# Recognition of a tetratricopeptide repeat protein by an antibody Fv

The target, a bacterial tetratricopeptide repeat protein or one domain of it: MKEGDSAFEKDFFNSALKHYEYAEDLIPNPHTDWEIALHVYVALGDCYFNLENYESANYCYNRALLCPDGIGCGYVWLGLGESLYELNRLEEAKDALMRAYILEGEDIFEDEKYFDIIKEVI

The starting Fv: VH: QVQLVQSGAEVKKPGASVKVSCKAFGYTFTKYLIHWVRQAPGQGLEWVGWIFANNGVTNYAQKFQGRVTMTRDTSISTAYMELSRLRSDDTAVYYCARLDKRRWYLDIWGQGTMVTVSS VL: DIQMTQSPSSVSASVGDRVTIACRASESINNFLNWYQQRPGKAPQLLIYAASNLQSGVPSRFSGSGSGTDFTLTINSLQPEDFATYYCQQSYLLPYTFGGGTKLEIK

Predicted structure:
């Protein structure tokens, strides 16, 4: 993997981050009362996650859980669980990843390392 | 109609084991978790553990580790909880309950099974 | 484990009264707090999920509020059928622990 490819990827996510931060500012307060906020916080979480800012990713996915129907969205639990894993908060990560699994099954997991930590209880 | 029906009351001596059954009706058993919750006479609710009916994965409260076993038989849509090395403070009503996986609350409860442990 | 503390442990009230029951978590559980009602000899039944969402079929005199560690169940204009025991339960992290219960008795 070339260092130049990594730099292009970071530029992409930084640009996407600015776009979604602008979208967040347009949502009436309290932000989490609105259905569209779920999509915005997932997108922000994804941006921060790919930039390896796991603290900010964790925050955004937690905001998504507060949105209407957010607690029923397997992708939100997956993102939360992955960010918790990278923060070394393993017991919380196992809980979140297990919920993602219960909601969507094994196929939601793209990176096997996140599925592996719940595999020992499956 | 969605319901959980549990086995009847049991009287046991200290040191014995008990196995309580919980049969599911009216929904796809294998898509849900079954939680077990107990309530000692005059006391509050205490979580014992859960089983995912799909694949048999379990999680037990640390207090019950080594004494509780949860299983299921998907062919008859039935979950089981077995508690071993019984002691008098295990006397309780044992409930099974289905977890709503979209909203994470216990939406359907069995009628309860009284387990009495006395000499 | 996340400890859930309810207060008061019991309350005496009359039909028509307003009652407030408190639930405190030992650490933040965001809004993952459920309220159950248990009538004597019966299994618990869900009233409120995710701190403030009324379950279908539950009368509007029931309401819930709070987030983080401090939560409240409020019953406006008590009815005879409301005299029961109420439990909070966190669904944030296993084990899903319950509060000690609040027994609501007729005065």
């Amino acid at each position: 993997m070339k260092e130049g490819d990594s730099a292009f990827e970071k530029d992409f996510f930084n640009s996407a981050l600015k776009h979604y931060e602008y979208a967040e500012d347009l949502i009436p307060n309290p932000h989490t009362d609105w259905e569209i906020a779920l999509h915005v916080y997932v997108a922000l979480g994804d941006c921060y996650f790919n930039l390896e800012n796991y603290e900010s990713a964790n925050y955004c996915y937690n905001r998504a859980l507060l949105c209407p129907d957010g607690i029923g969205c397997g992708y939100v639990w997956l993102g939360l669980g992955e960010s918790l894993y990278e923060l070394n908060r393993l017991e919380e990560a196992k809980d979140a990843l297990m919920r993602a699994y219960i909601l969507e099954g094994e196929d939601i997991f793209e990176d096997e390392k996140y599925f592996d930590i719940i595999k020992e209880v499956i | 109609q969605v319901q959980l029906v549990q086995s009847g009351a049991e009287v046991k001596k200290p040191g014995a084991s008990v196995k309580v059954s919980c049969k599911a009706f009216g929904y796809t058993f294998t898509k849900y978790l079954i939680h077990w919750v107990r309530q000692a006479p005059g006391q509050g609710l205490e979580w014992v553990g859960w089983i995912f009916a799909n694949n048999g994965v379990t999680n037990y409260a640390q207090k019950f580790q080594g004494r509780v076993t949860m299983t299921r038989d998907t062919s008859i849509s039935t979950a089981y909880m077995e508690l071993s090395r019984l002691r008098s403070d295990d006397t309780a009503v044992y409930y099974c309950a289905r977890l709503d996986k979209r909203r994470w609350y216990l939406d359907i409860w069995g009628q309860g099974t009284m387990v009495t442990v006395s000499s | 484990d996340i400890q859930m503390t309810q207060s008061p442990s019991s309350v005496s009230a009359s039909v028509g009264d307003r009652v407030t029951i408190a639930c405190r978590a030992s650490e933040s559980i965001n809004n993952f707090l459920n309220w159950y009602q248990q009538r004597p000899g019966k299994a618990p039944q869900l009233l409120i999920y995710a701190a403030s969402n009324l379950q279908s079929g539950v009368p509007s005199r029931f309401s819930g509020s709070g987030s983080g560690t401090d939560f409240t169940l409020t019953i406006n204009s008590l009815q005879p059928e409301d005299f029961a025991t109420y439990y909070c339960q966190q669904s944030y992290l296993l084990p899903y622990t319950f509060g000690g219960g609040t027994k609501l008795e007729i005065k």

The site was largely helical. Target Leu65, Ile71, Trp77, Met98, Ile102 and Leu103 offered nonpolar surface, while Asn62, Glu92, Arg99, Tyr101 and the backbone of Ile71 and Gly72 supplied hydrogen-bonding partners.

All complexes were modeled, and every binding outcome is a prediction rather than a measurement. Antibody residues are marked VH or VL, and numbering runs sequentially along each chain. Each variant was made from and compared with the reference, the best design up to that point.

## 1. VL Tyr96Lys

Lysine replaced VL Tyr96, which hydrogen-bonded to target Arg99. The change was predicted to be strongly deleterious and was dropped. No reliable binding geometry emerged, perhaps because the new positive charge repelled the arginine.

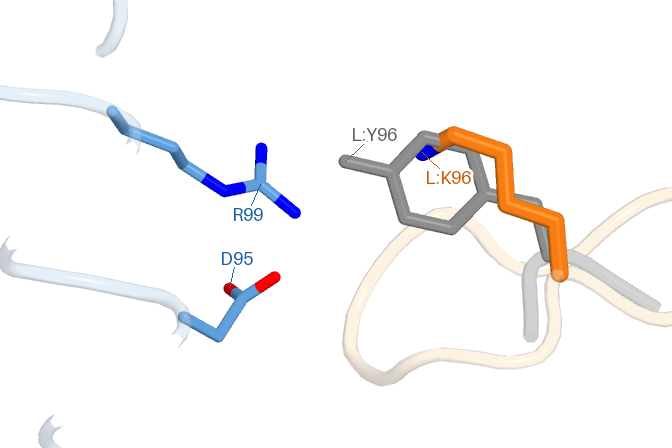
VL Tyr96Lys laid onto the reference pose, with the old side chain gray, the new one orange, and target Asp95 and Arg99 blue. Dashes in these pictures mark polar contacts in a single prediction; the text follows the consensus of the predictions, so the two can differ.

## 2. VH Leu33Ile

VH Leu33, which rested against target Ile102, became isoleucine. This was predicted to be neutral, so leucine stayed. Isoleucine kept the contact, although VL Leu93 lost touch with target Glu92. Either isomer apparently supplied enough nonpolar surface.

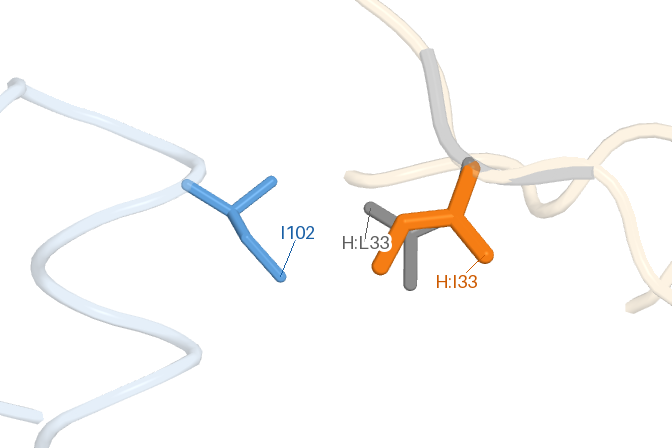
VH Leu33Ile beside target Ile102.

## 3. VH Trp104Asp

Aspartate replaced VH Trp104, which lay against target Ile71, Trp77, Arg99, Ile102 and Leu103 and hydrogen-bonded to the Ile71 backbone. By the model, the variant was far less likely to bind, and it was discarded. Its placement was uncertain. A small carboxylate probably could neither fill this mostly hydrophobic space nor replace the indole as a hydrogen-bond donor.

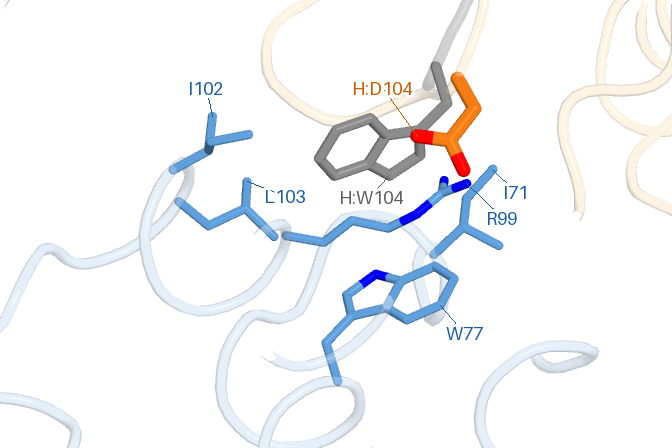
VH Trp104Asp laid onto the reference pose among target Ile71, Trp77, Arg99, Ile102 and Leu103.

## 4. VH Arg102Tyr

VH Arg102 in CDR-H3 became tyrosine. The arginine had touched target Leu103 and bonded to the Gly72 backbone through both its main chain and its side chain. The change was expected to enhance affinity, and this variant became the reference.

Tyrosine kept the main-chain bond and lay against both Gly72 and Leu103, suggesting that a flat ring suited the surface that glycine leaves exposed. VH Lys101 gained a hydrogen bond to the target Ile102 backbone, while those from VH Asn55, VL Asn30 and VL Tyr92 to target Tyr101, Asn62 and Glu92, respectively, disappeared.

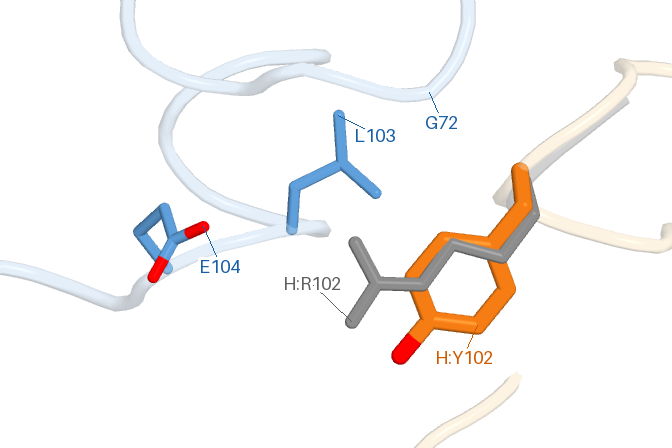
VH Arg102Tyr with target Gly72, Leu103 and Glu104.

## 5. VH Tyr102Leu

Leucine replaced the VH Tyr102 ring that covered target Gly72 and Leu103. Affinity was expected to fall, so tyrosine remained. The main-chain bond survived, but both packing contacts vanished. Hydrophobicity alone seemed no substitute for the ring's shape and reach.

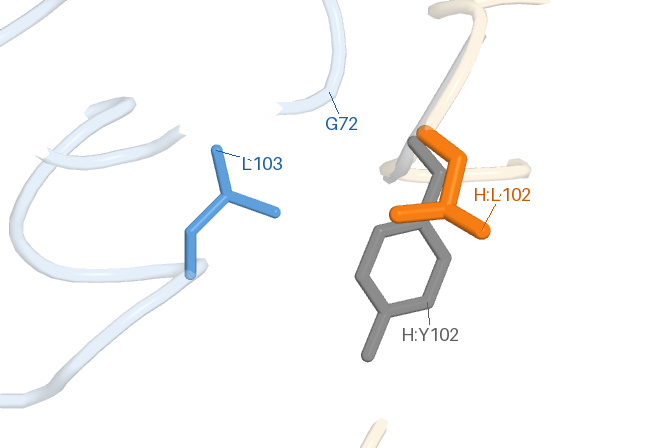
VH Tyr102Leu beside target Gly72 and Leu103.

## 6. VH Trp104Gln and VL Phe32Trp

Glutamine replaced VH Trp104, then touching target Ile71, Trp77, Arg99 and Leu103, and tryptophan replaced VL Phe32, which met target Leu65, Ile71 and Trp77. The pair was predicted to be highly deleterious and was not kept. No dependable complex emerged. Losing the VH indole was a plausible cause, although added bulk at VL 32 may have contributed.

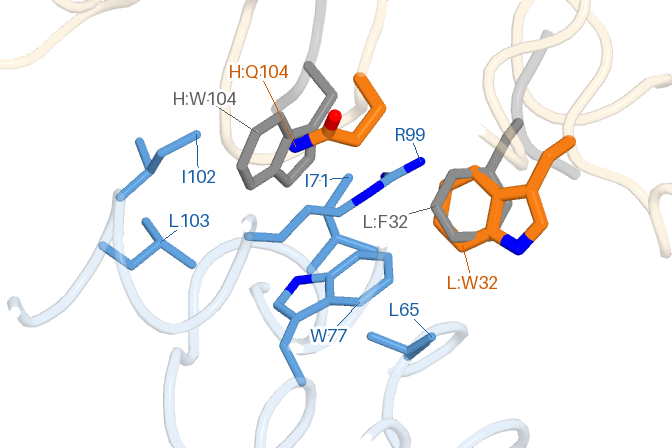
VL Phe32Trp and VH Trp104Gln among target Leu65, Ile71, Trp77, Arg99, Ile102 and Leu103.

## 7. VH Val57Phe and VL Asn30His

VH Val57, against target Val121 and Ile122, became phenylalanine, and VL Asn30, grazing target Asn62, became histidine. By the model, binding was about as likely as before, and the reference stood.

Phenylalanine touched only Ile122, and histidine found no lasting partner. VH Asn55 and VL Tyr92 regained their hydrogen bonds, and VH Trp104 again met target Ile102. These positions may have been tolerant, or the effects may have cancelled.

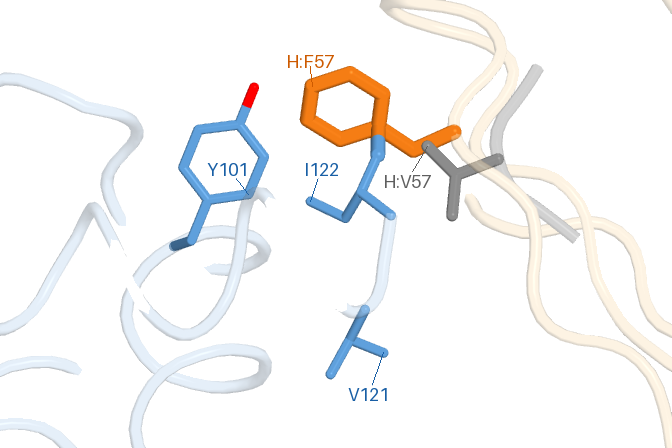
VH Val57Phe with target Tyr101, Val121 and Ile122.

## 8. VH Val57Asn and VH Trp104Pro

Asparagine replaced VH Val57 beside target Val121 and Ile122, while proline replaced VH Trp104 in the cluster around target Ile71 and Trp77. A large reduction in affinity was expected, and both changes were dropped. The Fv could not be placed reliably. Proline removed the indole and may have distorted CDR-H3, but its effect was not isolated.

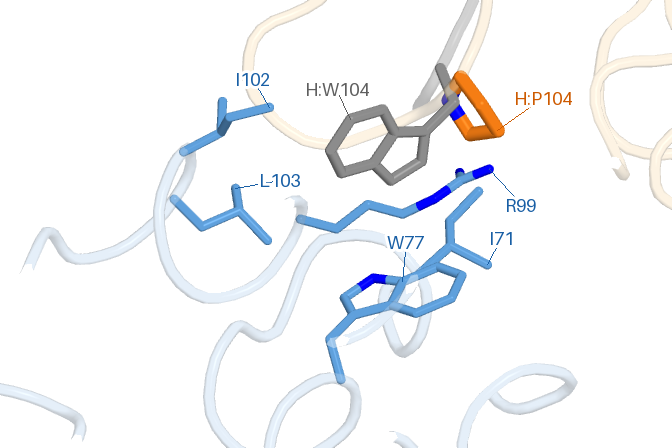
VH Trp104Pro laid onto the reference pose among target Ile71, Trp77, Arg99, Ile102 and Leu103.

## 9. VH Tyr102Glu

VH Tyr102, lying over target Gly72 and Leu103, became glutamate. The change was predicted to be deleterious and was set aside. Glutamate retained only the main-chain bond. Target Ile102 gained contact with VH Trp104 but lost its contact with VH Phe52 and its bond to VH Lys101. A flexible, charged side chain probably covered this surface poorly.

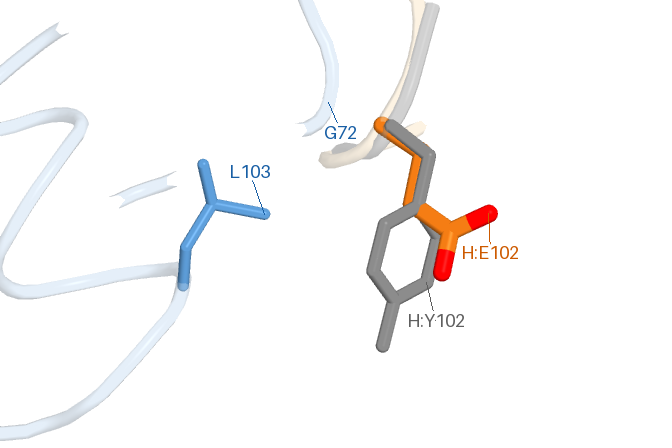
VH Tyr102Glu beside target Gly72 and Leu103.

## 10. VL Phe32Tyr

This change added a hydroxyl to VL Phe32, which touched target Leu65, Ile71 and Trp77. The model made the variant less likely to bind, and it was not adopted. Tyrosine met only Ile71, and VH Trp104 parted from target Trp77, although VH Asn55 regained its bond. The longer, more polar side chain may have fitted the hydrophobic cluster poorly.

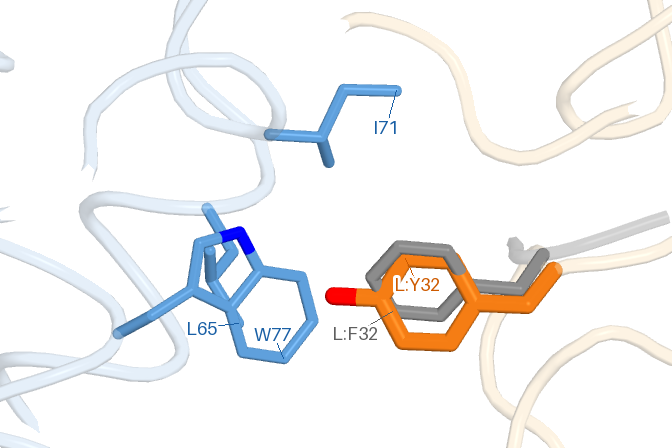
VL Phe32Tyr with target Leu65, Ile71 and Trp77.

## 11. VH Arg103His and VL Phe32Leu

Histidine replaced VH Arg103, which only brushed target Asp69 and Ile71, and leucine replaced VL Phe32 against target Leu65, Ile71 and Trp77. Together they were predicted to be beneficial, and both entered the reference.

Histidine grazed Ile71, while leucine kept Ile71 and Trp77. VH Asn55 and VL Asn30 recovered their hydrogen bonds, but VH Lys101 lost its own and VH Trp104 left target Trp77. Smaller side chains may have let the loops settle differently, though neither change could be credited alone.

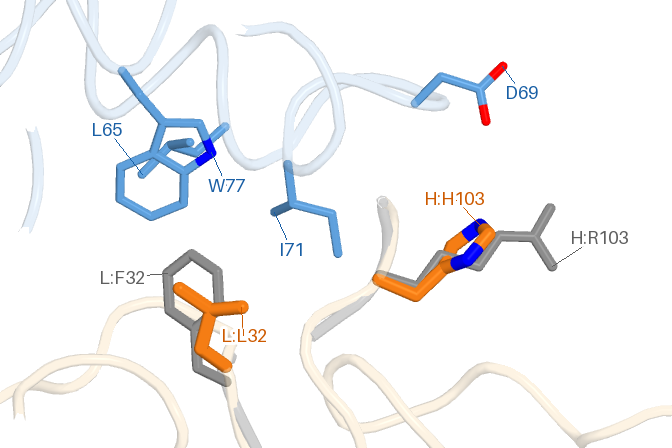
VL Phe32Leu and VH Arg103His with target Leu65, Asp69, Ile71 and Trp77.

## 12. VH Trp104Arg

Arginine replaced VH Trp104, which still bonded to the target Ile71 backbone and touched Ile71, Arg99 and Leu103. This was expected to reduce affinity sharply, so tryptophan stayed. Modeling yielded no trustworthy arrangement. Although large and able to donate hydrogen bonds, arginine presumably brought an unfavorable charge into nonpolar surroundings near target Arg99.

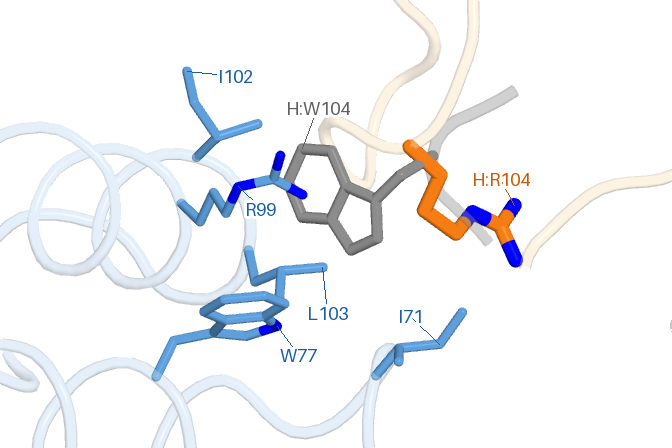
VH Trp104Arg among target Ile71, Trp77, Arg99, Ile102 and Leu103.

## 13. VL Ser91Trp

VL Ser91, whose backbone hydrogen-bonded to target Arg99, became tryptophan. Binding was less likely by the model, and serine was retained. The backbone bond persisted, and VH Lys101 regained its bond to target Ile102, so the contacts did not explain the decline.

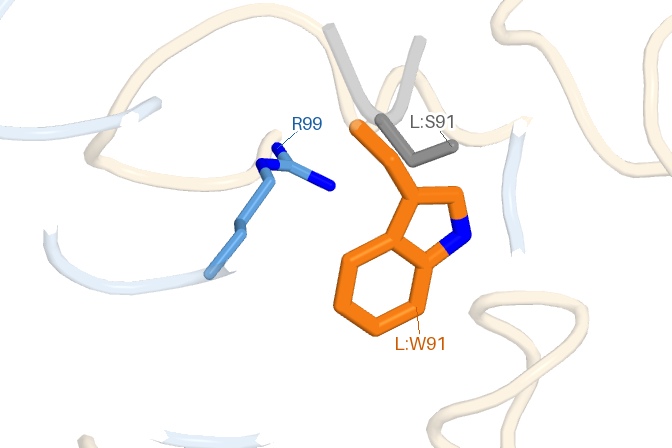
VL Ser91Trp beside target Arg99.

## 14. VL Ala50Trp

Tryptophan replaced VL Ala50, which scarcely reached target Ile71. The change was predicted to be deleterious and was dropped. The indole did settle against Ile71, and contacts with target Ile102 and Asn62 were gained elsewhere. However, VH Tyr102 and VH Trp104 lost their bonds to the target backbone, and VH Asn55 its bond to Tyr101. The added bulk probably displaced CDR-H3.

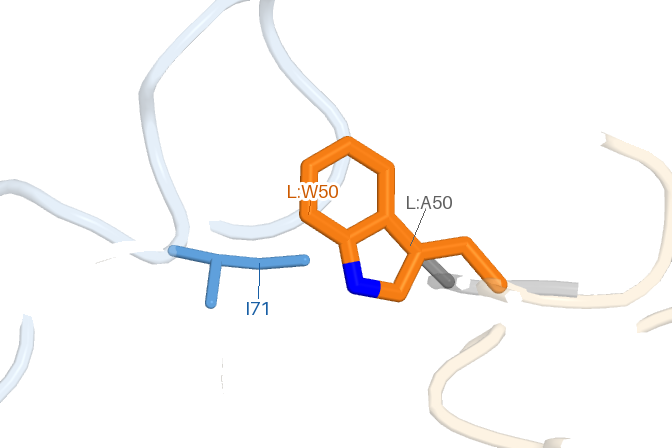
VL Ala50Trp beside target Ile71.

## 15. VH Tyr105Lys

VH Tyr105, which had no persistent contact with the target, became lysine. By the model, this variant was more likely to bind, and it became the reference. Lysine found no steady partner either, but VH Lys101 bonded again to target Ile102 and VH Trp104 returned to target Trp77. VL Tyr96 lost its bond to target Arg99. The benefit was probably indirect, through the conformation of CDR-H3.

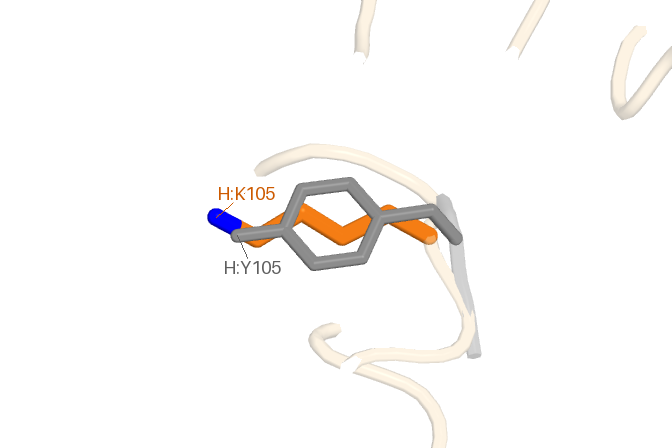
VH Tyr105Lys, with no target residue near enough to be drawn.

## 16. VL Tyr96Asp

Aspartate replaced VL Tyr96, by now only skimming target Arg99. The change was predicted to be neutral, and tyrosine stayed. Aspartate formed no stable contact, even with the arginine. The contrast with lysine suggested that positive charge mattered more than loss of the ring, although the two variants had different references.

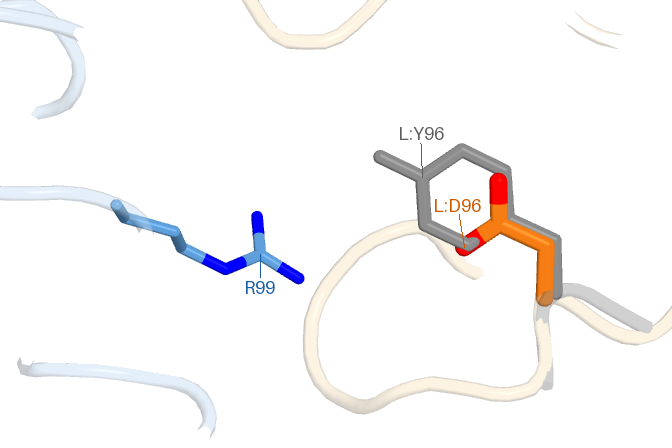
VL Tyr96Asp beside target Arg99.

## The resulting design and the target's preferences

Variant 15 was the best overall, carrying VH Arg102Tyr, VH Arg103His, VH Tyr105Lys and VL Phe32Leu. By the model, it was far more likely to bind than the starting Fv, and its interface was predicted with confidence.

Its sequence: VH: QVQLVQSGAEVKKPGASVKVSCKAFGYTFTKYLIHWVRQAPGQGLEWVGWIFANNGVTNYAQKFQGRVTMTRDTSISTAYMELSRLRSDDTAVYYCARLDKYHWKLDIWGQGTMVTVSS VL: DIQMTQSPSSVSASVGDRVTIACRASESINNLLNWYQQRPGKAPQLLIYAASNLQSGVPSRFSGSGSGTDFTLTINSLQPEDFATYYCQQSYLLPYTFGGGTKLEIK

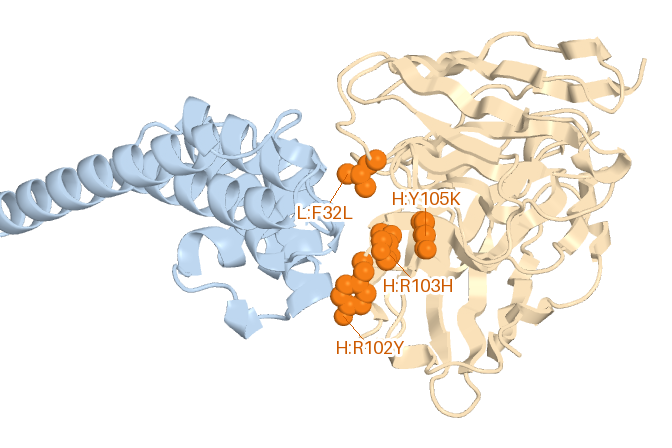
The whole complex, with the target pale blue, the Fv pale orange and the changed side chains as orange spheres.

The predictions favored an interface built around CDR-H3. Tryptophan at VH 104 covered target Ile71, Trp77, Arg99, Ile102 and Leu103 while bonding to the backbone, and every variant lacking it fared far worse. At VH 102, an aromatic ring over target Gly72 and Leu103 was preferred to arginine, leucine or glutamate. VL 32 appeared to suit a nonpolar side chain of moderate size, although leucine was tested only alongside histidine at VH 103. Lysine was favored over tyrosine at VH 105 without steadily touching the target.

Around this core, VH Leu33 and VH Trp50 supplied nonpolar cover for target Ile102, VH Asn55 and VL Asn30 supplied hydrogen bonds, and the CDR-L3 backbone engaged target Arg99 and Asp95. The predictions argued against lysine at VL 96, a ring hydroxyl at VL 32, and bulky tryptophan at the small positions VL 50 and VL 91.